# Interface chemistry of a nanobody designed against a Pseudomonas tail fiber assembly protein

The target was a Pseudomonas tail fiber assembly protein: MITLHILVPDLPPQEELPPPALDPVVAAQNQIAHLRAEADYAIRHLQDAVDIDDATAAELTTLKACKKYRVALSRVPEQEGYPLAIDWPAAS

The starting nanobody, numbered sequentially along its chain, was: QLQLVESGGGLVQAGGSMRLSCAASGTGVIFWMGWHRQAPGKQRELVAKIDGRRIIYDDSVKGRFTISRDNTKNTVYLQMNSLKVEDTAVYYCAAKLLGSLEPPYWGQGTQVTVSS

This is the structural model for those sequences.
């Protein structure tokens, strides 16, 4: 079952991916939106720590990795194989 | 590419306490970590999960178990108090990486045995 949650503050995105859509563009857009929501959730906690000067070195490193991932995710539609052969980025 | 190593299990008398640890190593950003358990003849079930600020416990352990995470060590802990014989199980650490399209990573498990 795919449960579409109404945005609730501080709650993570759904754990399960939506089923594949028949239209490959719609499927790709849904996957991008899901992955972006996870990145946004992870960034929110880390950015708050940075904003109050309470971030550890590890947290700063993680925040940068999350933001780089989000940038890569925003560029998925620019890939030559999009939407049929997508090279999905990984956070690192 | 994440490896999870559990430690801290063993034998304890009912009413006692035990602390489990799970250290994660590898590459990637961890999105959530948690603990599941599997008693003999039963399905593996969620015990506790932590992601960002949210903590979820199974109803059977609320008030007795506490999950916490040390982000500087990529380590999650499960403090188990007021242990019952029904808590006897193999406890598995699990983690999901940010952006992963794969199932969660699982540790090898650590046995917790609660004797009366």
């Amino acid at each position: 079952m795919i449960t579409l949650h109404i945005l609730v503050p501080d709650l993570p995105p759904q754990e399960e991916l939506p089923p594949p859509a028949l239209d490959p563009v719609v499927a790709a857009q849904n996957q991008i939106a899901h992955l972006r929501a996870e990145a946004d959730y992870a960034i929110r906690h880390l950015q708050d720590a940075v904003d109050i000067d309470d971030a550890t070195a590890a947290e700063l490193t993680t925040l940068k990795a999350c933001k780089k991932y989000r940038v890569a995710l925003s560029r998925v539609p620019e890939q030559e194989g999009y939407p049929l052969a997508i090279d999905w980025p990984a956070a690192s | 590419q994440l490896q999870l190593v559990e430690s801290g299990g063993g034998l304890v008398q009912a009413g006692g306490s035990m602390r489990l640890s799970c250290a994660a190593s590898g590459t990637g950003v961890i999105f959530w970590m948690g603990w599941h358990r599997q008693a003999p003849g039963k399905q593996r079930e969620l015990v506790a999960k932590i992601d960002g600020r949210r903590i979820i416990y199974d109803d059977s352990v609320k008030g007795r178990f506490t999950i916490s995470r040390d982000n500087t060590k990529n380590t999650v802990y499960l403090q188990m108090n007021s242990l019952k014989v029904e808590d006897t199980a193999v406890y598995y650490c699990a983690a999901k990486l940010l952006g992963s399209l794969e199932p969660p990573y699982w540790g090898q498990g650590t046995q917790v045995t609660v004797s009366s």

All structures and effects on binding described here were computational judgments of a modelled interface, not measurements.

## The surfaces around target Y41, A91 and W88

The first candidate carried the binder edits F31N+D51L. F31, in CDR1, had rested against target P13, E38 and Y41, while D51, in CDR2, had hydrogen-bonded to that tyrosine. With these edits, predicted affinity fell sharply, and the starting nanobody remained the working design. No reliable binding geometry emerged, possibly because asparagine could not replace the broad nonpolar face of phenylalanine.

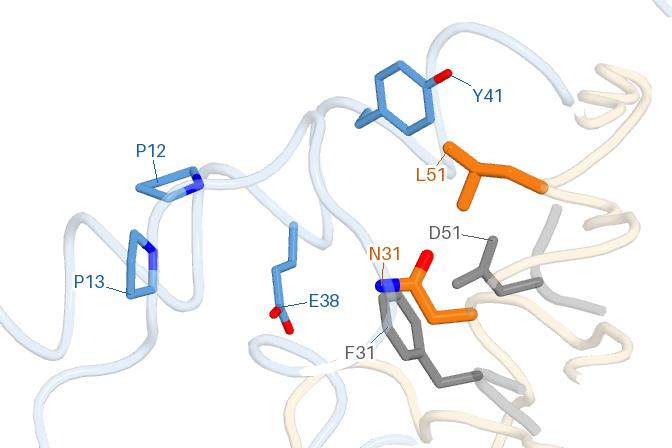
F31N+D51L is shown with old side chains in gray, new ones in orange, and target P12, P13, E38 and Y41 in blue. Only one of the repeated predictions is pictured each time, with dashes for its possible hydrogen bonds; the discussion ignores those that don't recur across predictions.

V29Y+F31H changed the same phenylalanine along with V29, which had lain against target T62 and A91. For binding, the pair was predicted to be strongly detrimental. The nanobody could not be placed with confidence; crowding by tyrosine or the polarity of histidine may have been responsible.

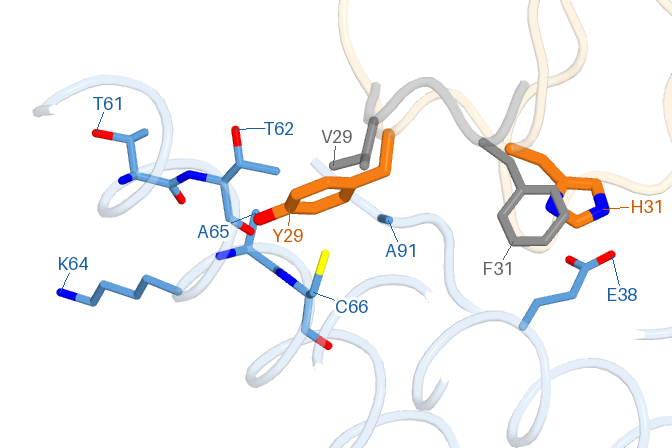
V29Y+F31H is overlaid on the earlier pose, near target E38, T62, A65 and A91.

W32Y+L101P altered a CDR1 tryptophan that grazed target E15 and a CDR3 leucine seated among target Q31, L35 and W88. If tested, this candidate was expected to come out behind the working design. Its pose was uncertain, but proline plausibly covered less of that largely hydrophobic patch and constrained the loop.

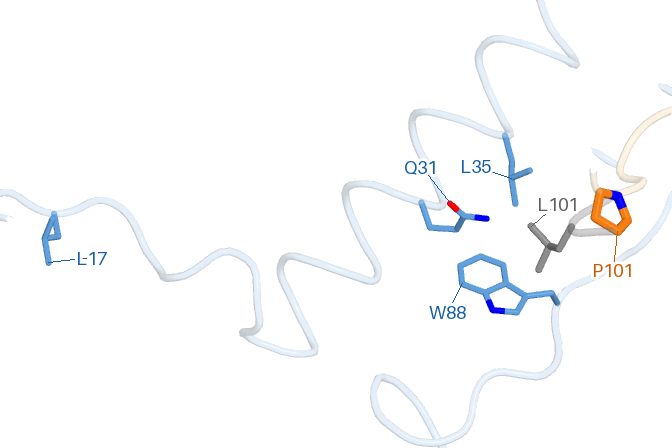
L101P is shown with target L17, Q31, L35 and W88.

V29F+L101P combined that proline with an aromatic replacement for the valine beside target T62 and A91. With both installed, the nanobody was modelled as an inferior binder. No dependable contacts could be read, and the effect of phenylalanine could not be separated from that of proline.

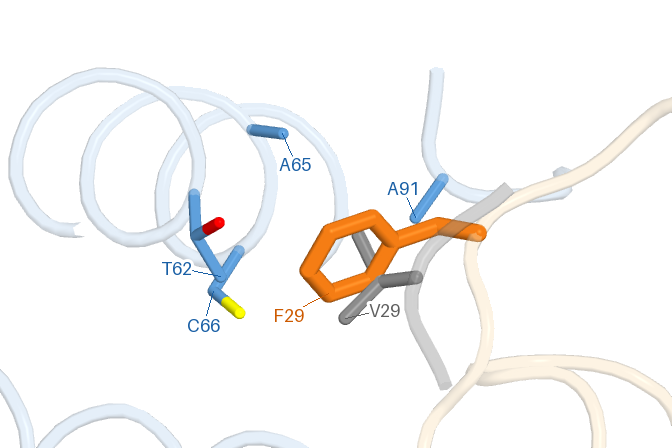
V29F is shown with target T62, A65, C66 and A91.

D51A+G52D replaced the aspartate bonded to target Y41 and a glycine that brushed target Y41 and H45. Predicted affinity for this variant went down, and its orientation was unresolved. Alanine may have surrendered a side-chain hydrogen bond with little packing in return, while the new aspartate may have been costly to desolvate.

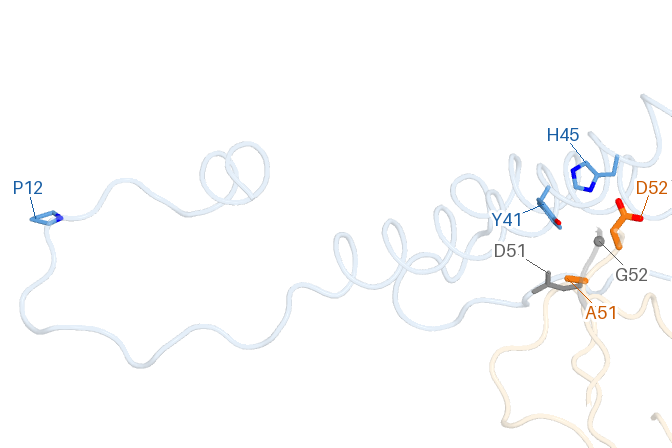
D51A+G52D is shown with target P12, Y41 and H45.

R53H+L101P changed a CDR2 arginine in marginal contact with target Y41 and H45, together with the leucine against target L35 and W88. With these edits, computed affinity fell, leaving no trustworthy pose. Similar losses beside three different partners made L101P the likely liability, although it had not been tried alone.

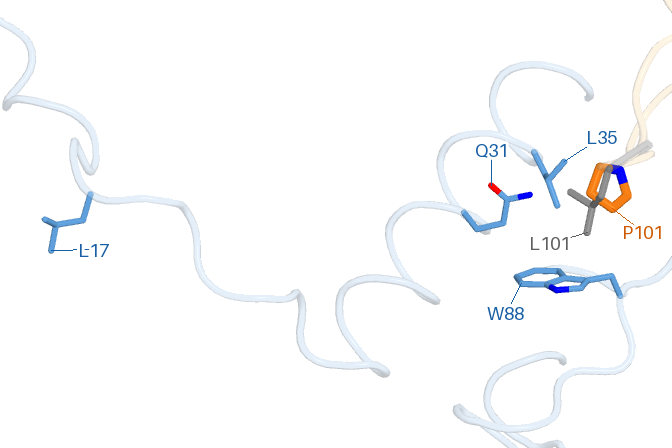
L101P is drawn among target L17, Q31, L35 and W88.

F31K+L101K substituted lysines for the residues lying against target Y41 and W88, respectively. For predicted binding, this was highly detrimental. The complex was poorly defined, as might follow from putting charges where nonpolar side chains had been sheltered from water.

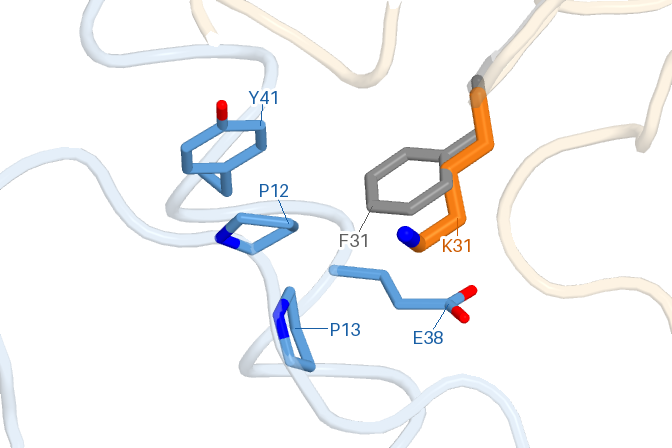
F31K is superimposed on the earlier pose, with target P12, P13, E38 and Y41.

## CDR2 near target H45 and CDR3 near target Y69

G52S+G99H gave side chains to two glycines, G52 at the edge of target Y41 and H45, and G99 lightly touching target L35, E38 and Y69. In a test, this candidate would be expected to finish far behind the working design. It found no convincing placement, perhaps because there was little room for histidine between CDR3 and the target helices.

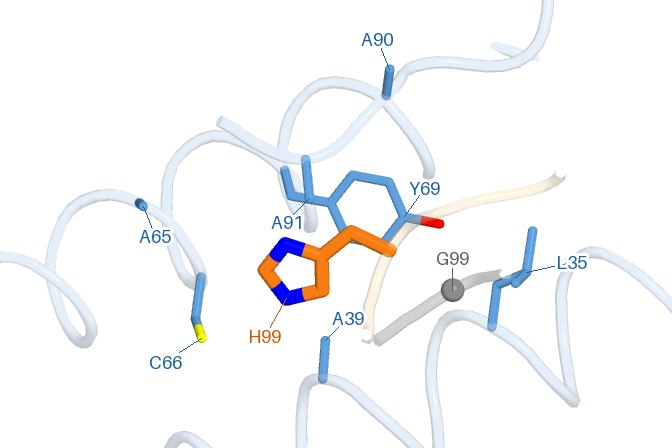
G99H is shown with target L35, A39, C66 and Y69.

R53N+G99I changed the arginine near target H45 and the same CDR3 glycine. With these edits installed, the nanobody was predicted to be a much poorer binder. Its contacts were indeterminate, but a second large loss suggested that position 99 depended on the small size or backbone freedom of glycine.

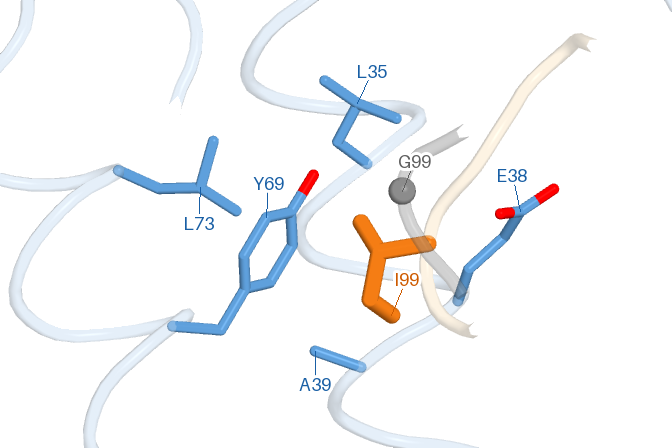
G99I is shown with target L35, E38, A39, Y69 and L73.

R53M+I55P again replaced the arginine that skimmed target Y41 and H45, along with a CDR2 isoleucine that had no persistent target contact. Predicted affinity went up, and this candidate became the working design. Neither new residue engaged the target consistently, so the contacts did not explain the gain. Proline may have steadied the loop, but neither edit could be credited alone.

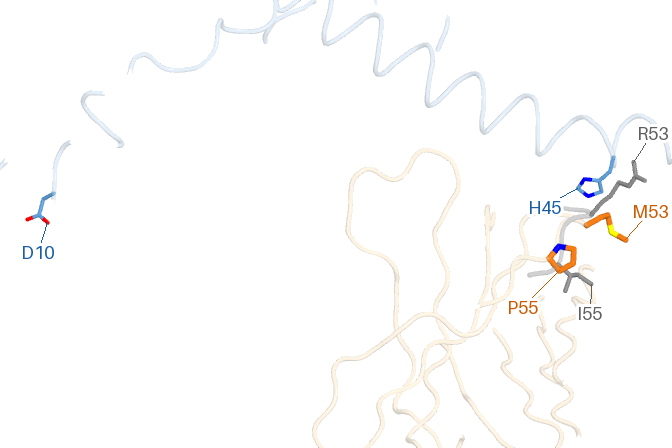
R53M+I55P is shown with target D10 and H45.

## CDR1 and CDR3 against the target's C-terminal loop

L98E+L101Y altered two CDR3 leucines. In the new working design, L98 had contacted target E38, A39, Y69 and A91, and L101 still met target Q31, L35 and W88. With these edits, modelled affinity fell steeply. No credible pose remained; glutamate may have been repelled by target E38, and tyrosine may have fitted poorly in place of leucine.

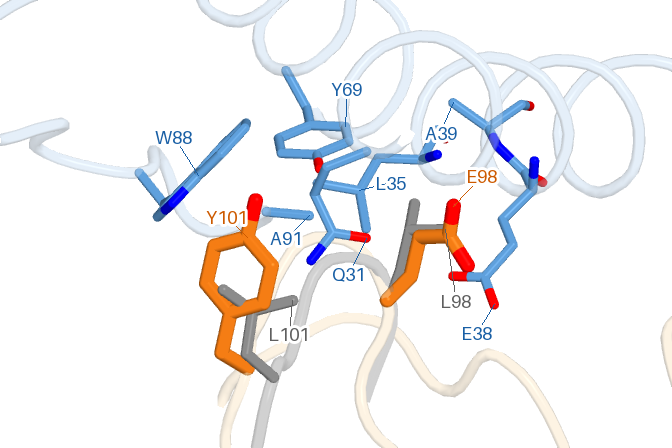
L98E+L101Y is laid onto the earlier pose, with target L35, E38, Y69 and W88.

G28I+V29L enlarged two CDR1 residues, G28 having just reached target A91 and V29 having pressed against it. The pair was computed to be severely detrimental to binding. The geometry was unreliable, though added bulk could have disturbed the approach of CDR1 to the target's tail.

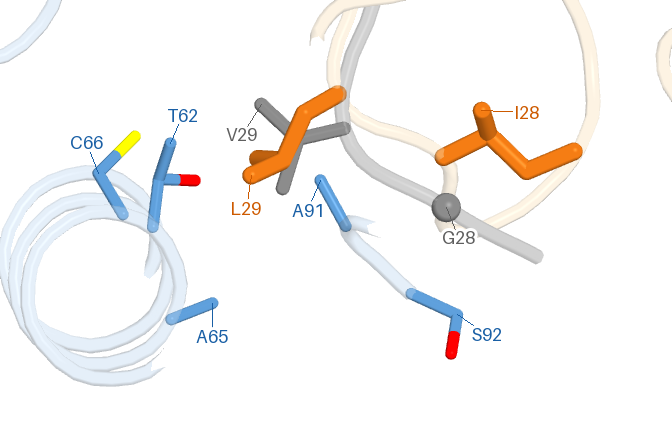
G28I+V29L is shown with target T62, A65, C66, A91 and S92.

G28P+G99D replaced the glycine near target A91 and the one that now brushed target L35, E38, Y69 and P89. If tested, it was expected to trail the working design by a wide margin. The binding mode was unresolved. Lost flexibility in either loop, or an acid close to target E38, offered possible explanations.

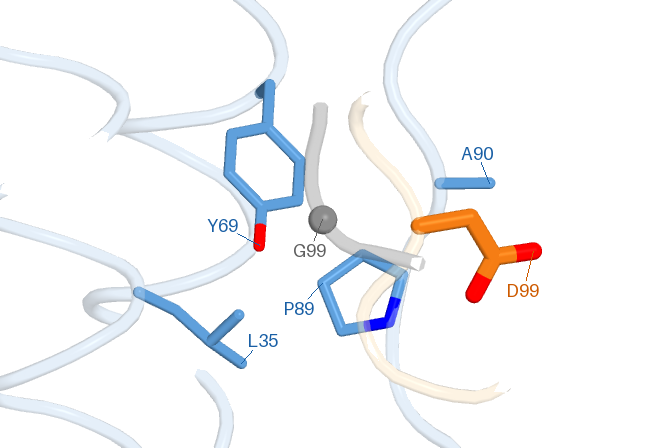
G99D is overlaid on the earlier pose, with target L35, Y69, P89 and A90.

G28Y+L98I changed the glycine beside target A91 and the leucine against target E38, A39, Y69 and A91. With both in place, the nanobody was predicted to be a far inferior binder and had no well-defined pose. Isoleucine preserved hydrophobicity, so its branching near the backbone, or the bulk of tyrosine, seemed the likelier cause.

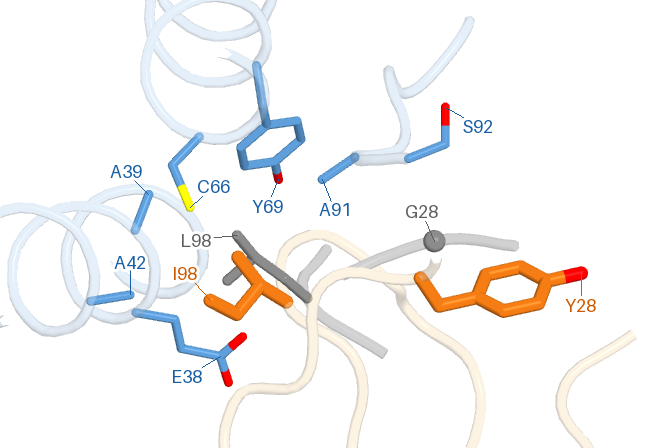
G28Y+L98I is shown with target E38, A39, Y69, A91 and S92.

## The helix bearing target Y41 and its flanks

D51V+G52I placed branched hydrophobic residues where aspartate had hydrogen-bonded to target Y41 and glycine had grazed target Y41 and H45. Predicted affinity went up greatly, and both edits entered the working design.

The pose shifted, with V51 lying against target P12 and Y41, and I52 against target Y41, A42 and L46. Elsewhere, binder F31 regained contact with target P13, and binder W32 gained packing and a hydrogen bond with target E15. Covering the nonpolar helix face probably outweighed the lost hydrogen bonds. This suggested that the earlier D51L and D51A candidates had suffered from their partner edits or side-chain shapes, rather than from a strict need for aspartate.

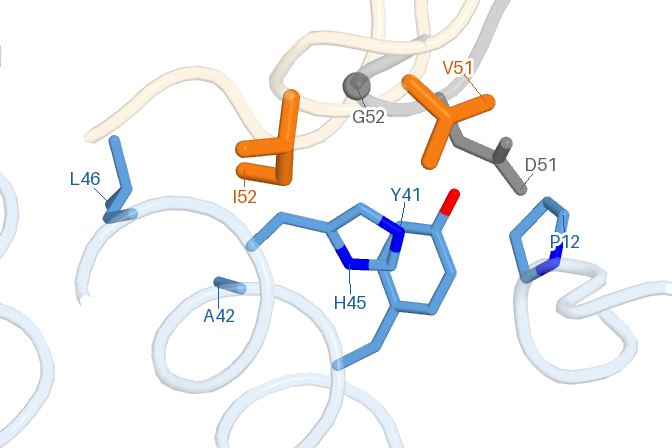
D51V+G52I is shown with target P12, Y41, A42, H45 and L46.

G28R+M53R changed the glycine at the margin of target A91 and restored arginine at position 53, where methionine had come to rest against target H45, L46 and A49. With these edits, predicted affinity rose, and both were carried forward.

R28 lay against target A90 and hydrogen-bonded to the backbone of target A91. R53 ran along target L46 and A49 and formed salt bridges with target D54 and E59. Binder V29 also gained a backbone hydrogen bond with target A91, while binder L98 exchanged contact with that alanine for target Y69. The shifted pose had probably brought the acidic pair within reach of position 53. At position 28, arginine offered a flexible hydrogen-bond donor unlike the earlier replacements, although the share of each edit remained unknown.

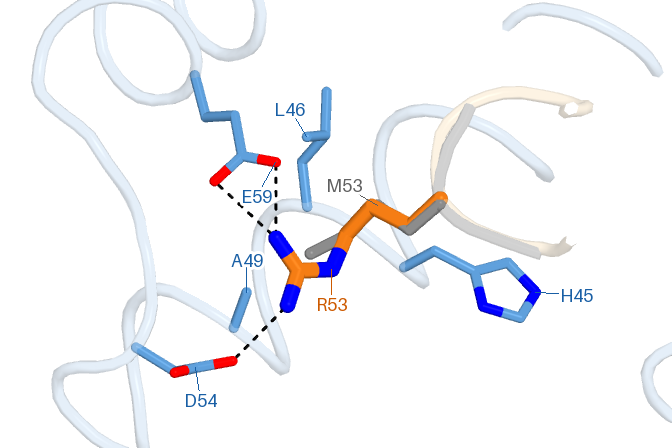
M53R is shown with target H45, L46, A49, D54 and E59.

L98E+L101W replaced the leucine against target E38 and Y69 and the one against target Q31, L35 and W88. For binding, this was predicted to be strongly detrimental, and the edits were discarded. No secure placement was found, consistent with charge repulsion at position 98, crowding by tryptophan, or both.

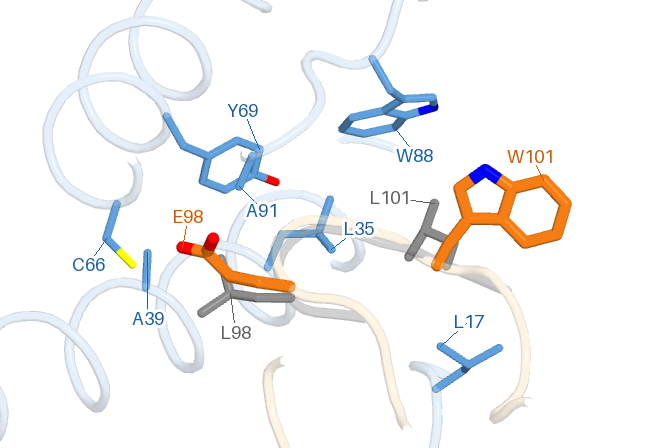
L98E+L101W is superimposed on the earlier pose, with target L35, A39, Y69 and W88.

## The interface as a whole

The best design, predicted to bind far better than the start, carried G28R+D51V+G52I+I55P: QLQLVESGGGLVQAGGSMRLSCAASGTRVIFWMGWHRQAPGKQRELVAKIVIRRPIYDDSVKGRFTISRDNTKNTVYLQMNSLKVEDTAVYYCAAKLLGSLEPPYWGQGTQVTVSS

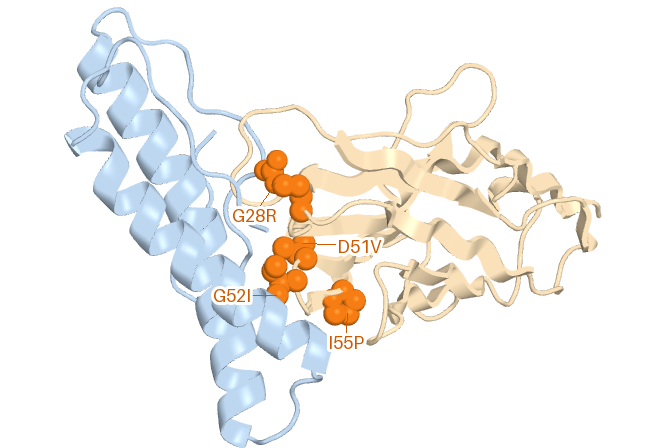
The whole complex is shown with the target in pale blue, the binder in pale orange, and side chains differing from the start as orange spheres.

The predictions favored a hydrophobic center, with aromatic F31 and branched V51 and I52 on the binder surrounding target Y41, and leucines at 98 and 101 meeting target Y69 and W88. Around it they favored basic binder residues facing target acids: K49 with E15, K96 with E38, and R53 with D54 and E59. Binder R28 and a compact V29 held the target's tail at A91, while P55 was retained without a demonstrated role.

They disfavored polar or charged replacements for binder F31, larger residues at 29, replacement of G99, acids at 98 or 99, and proline, lysine or aromatic rings at 101. Because all edits came in pairs, these cautions rested on recurring patterns. Overall, the modelled target preferred closely fitted nonpolar side chains on its helices, bordered by positive charge.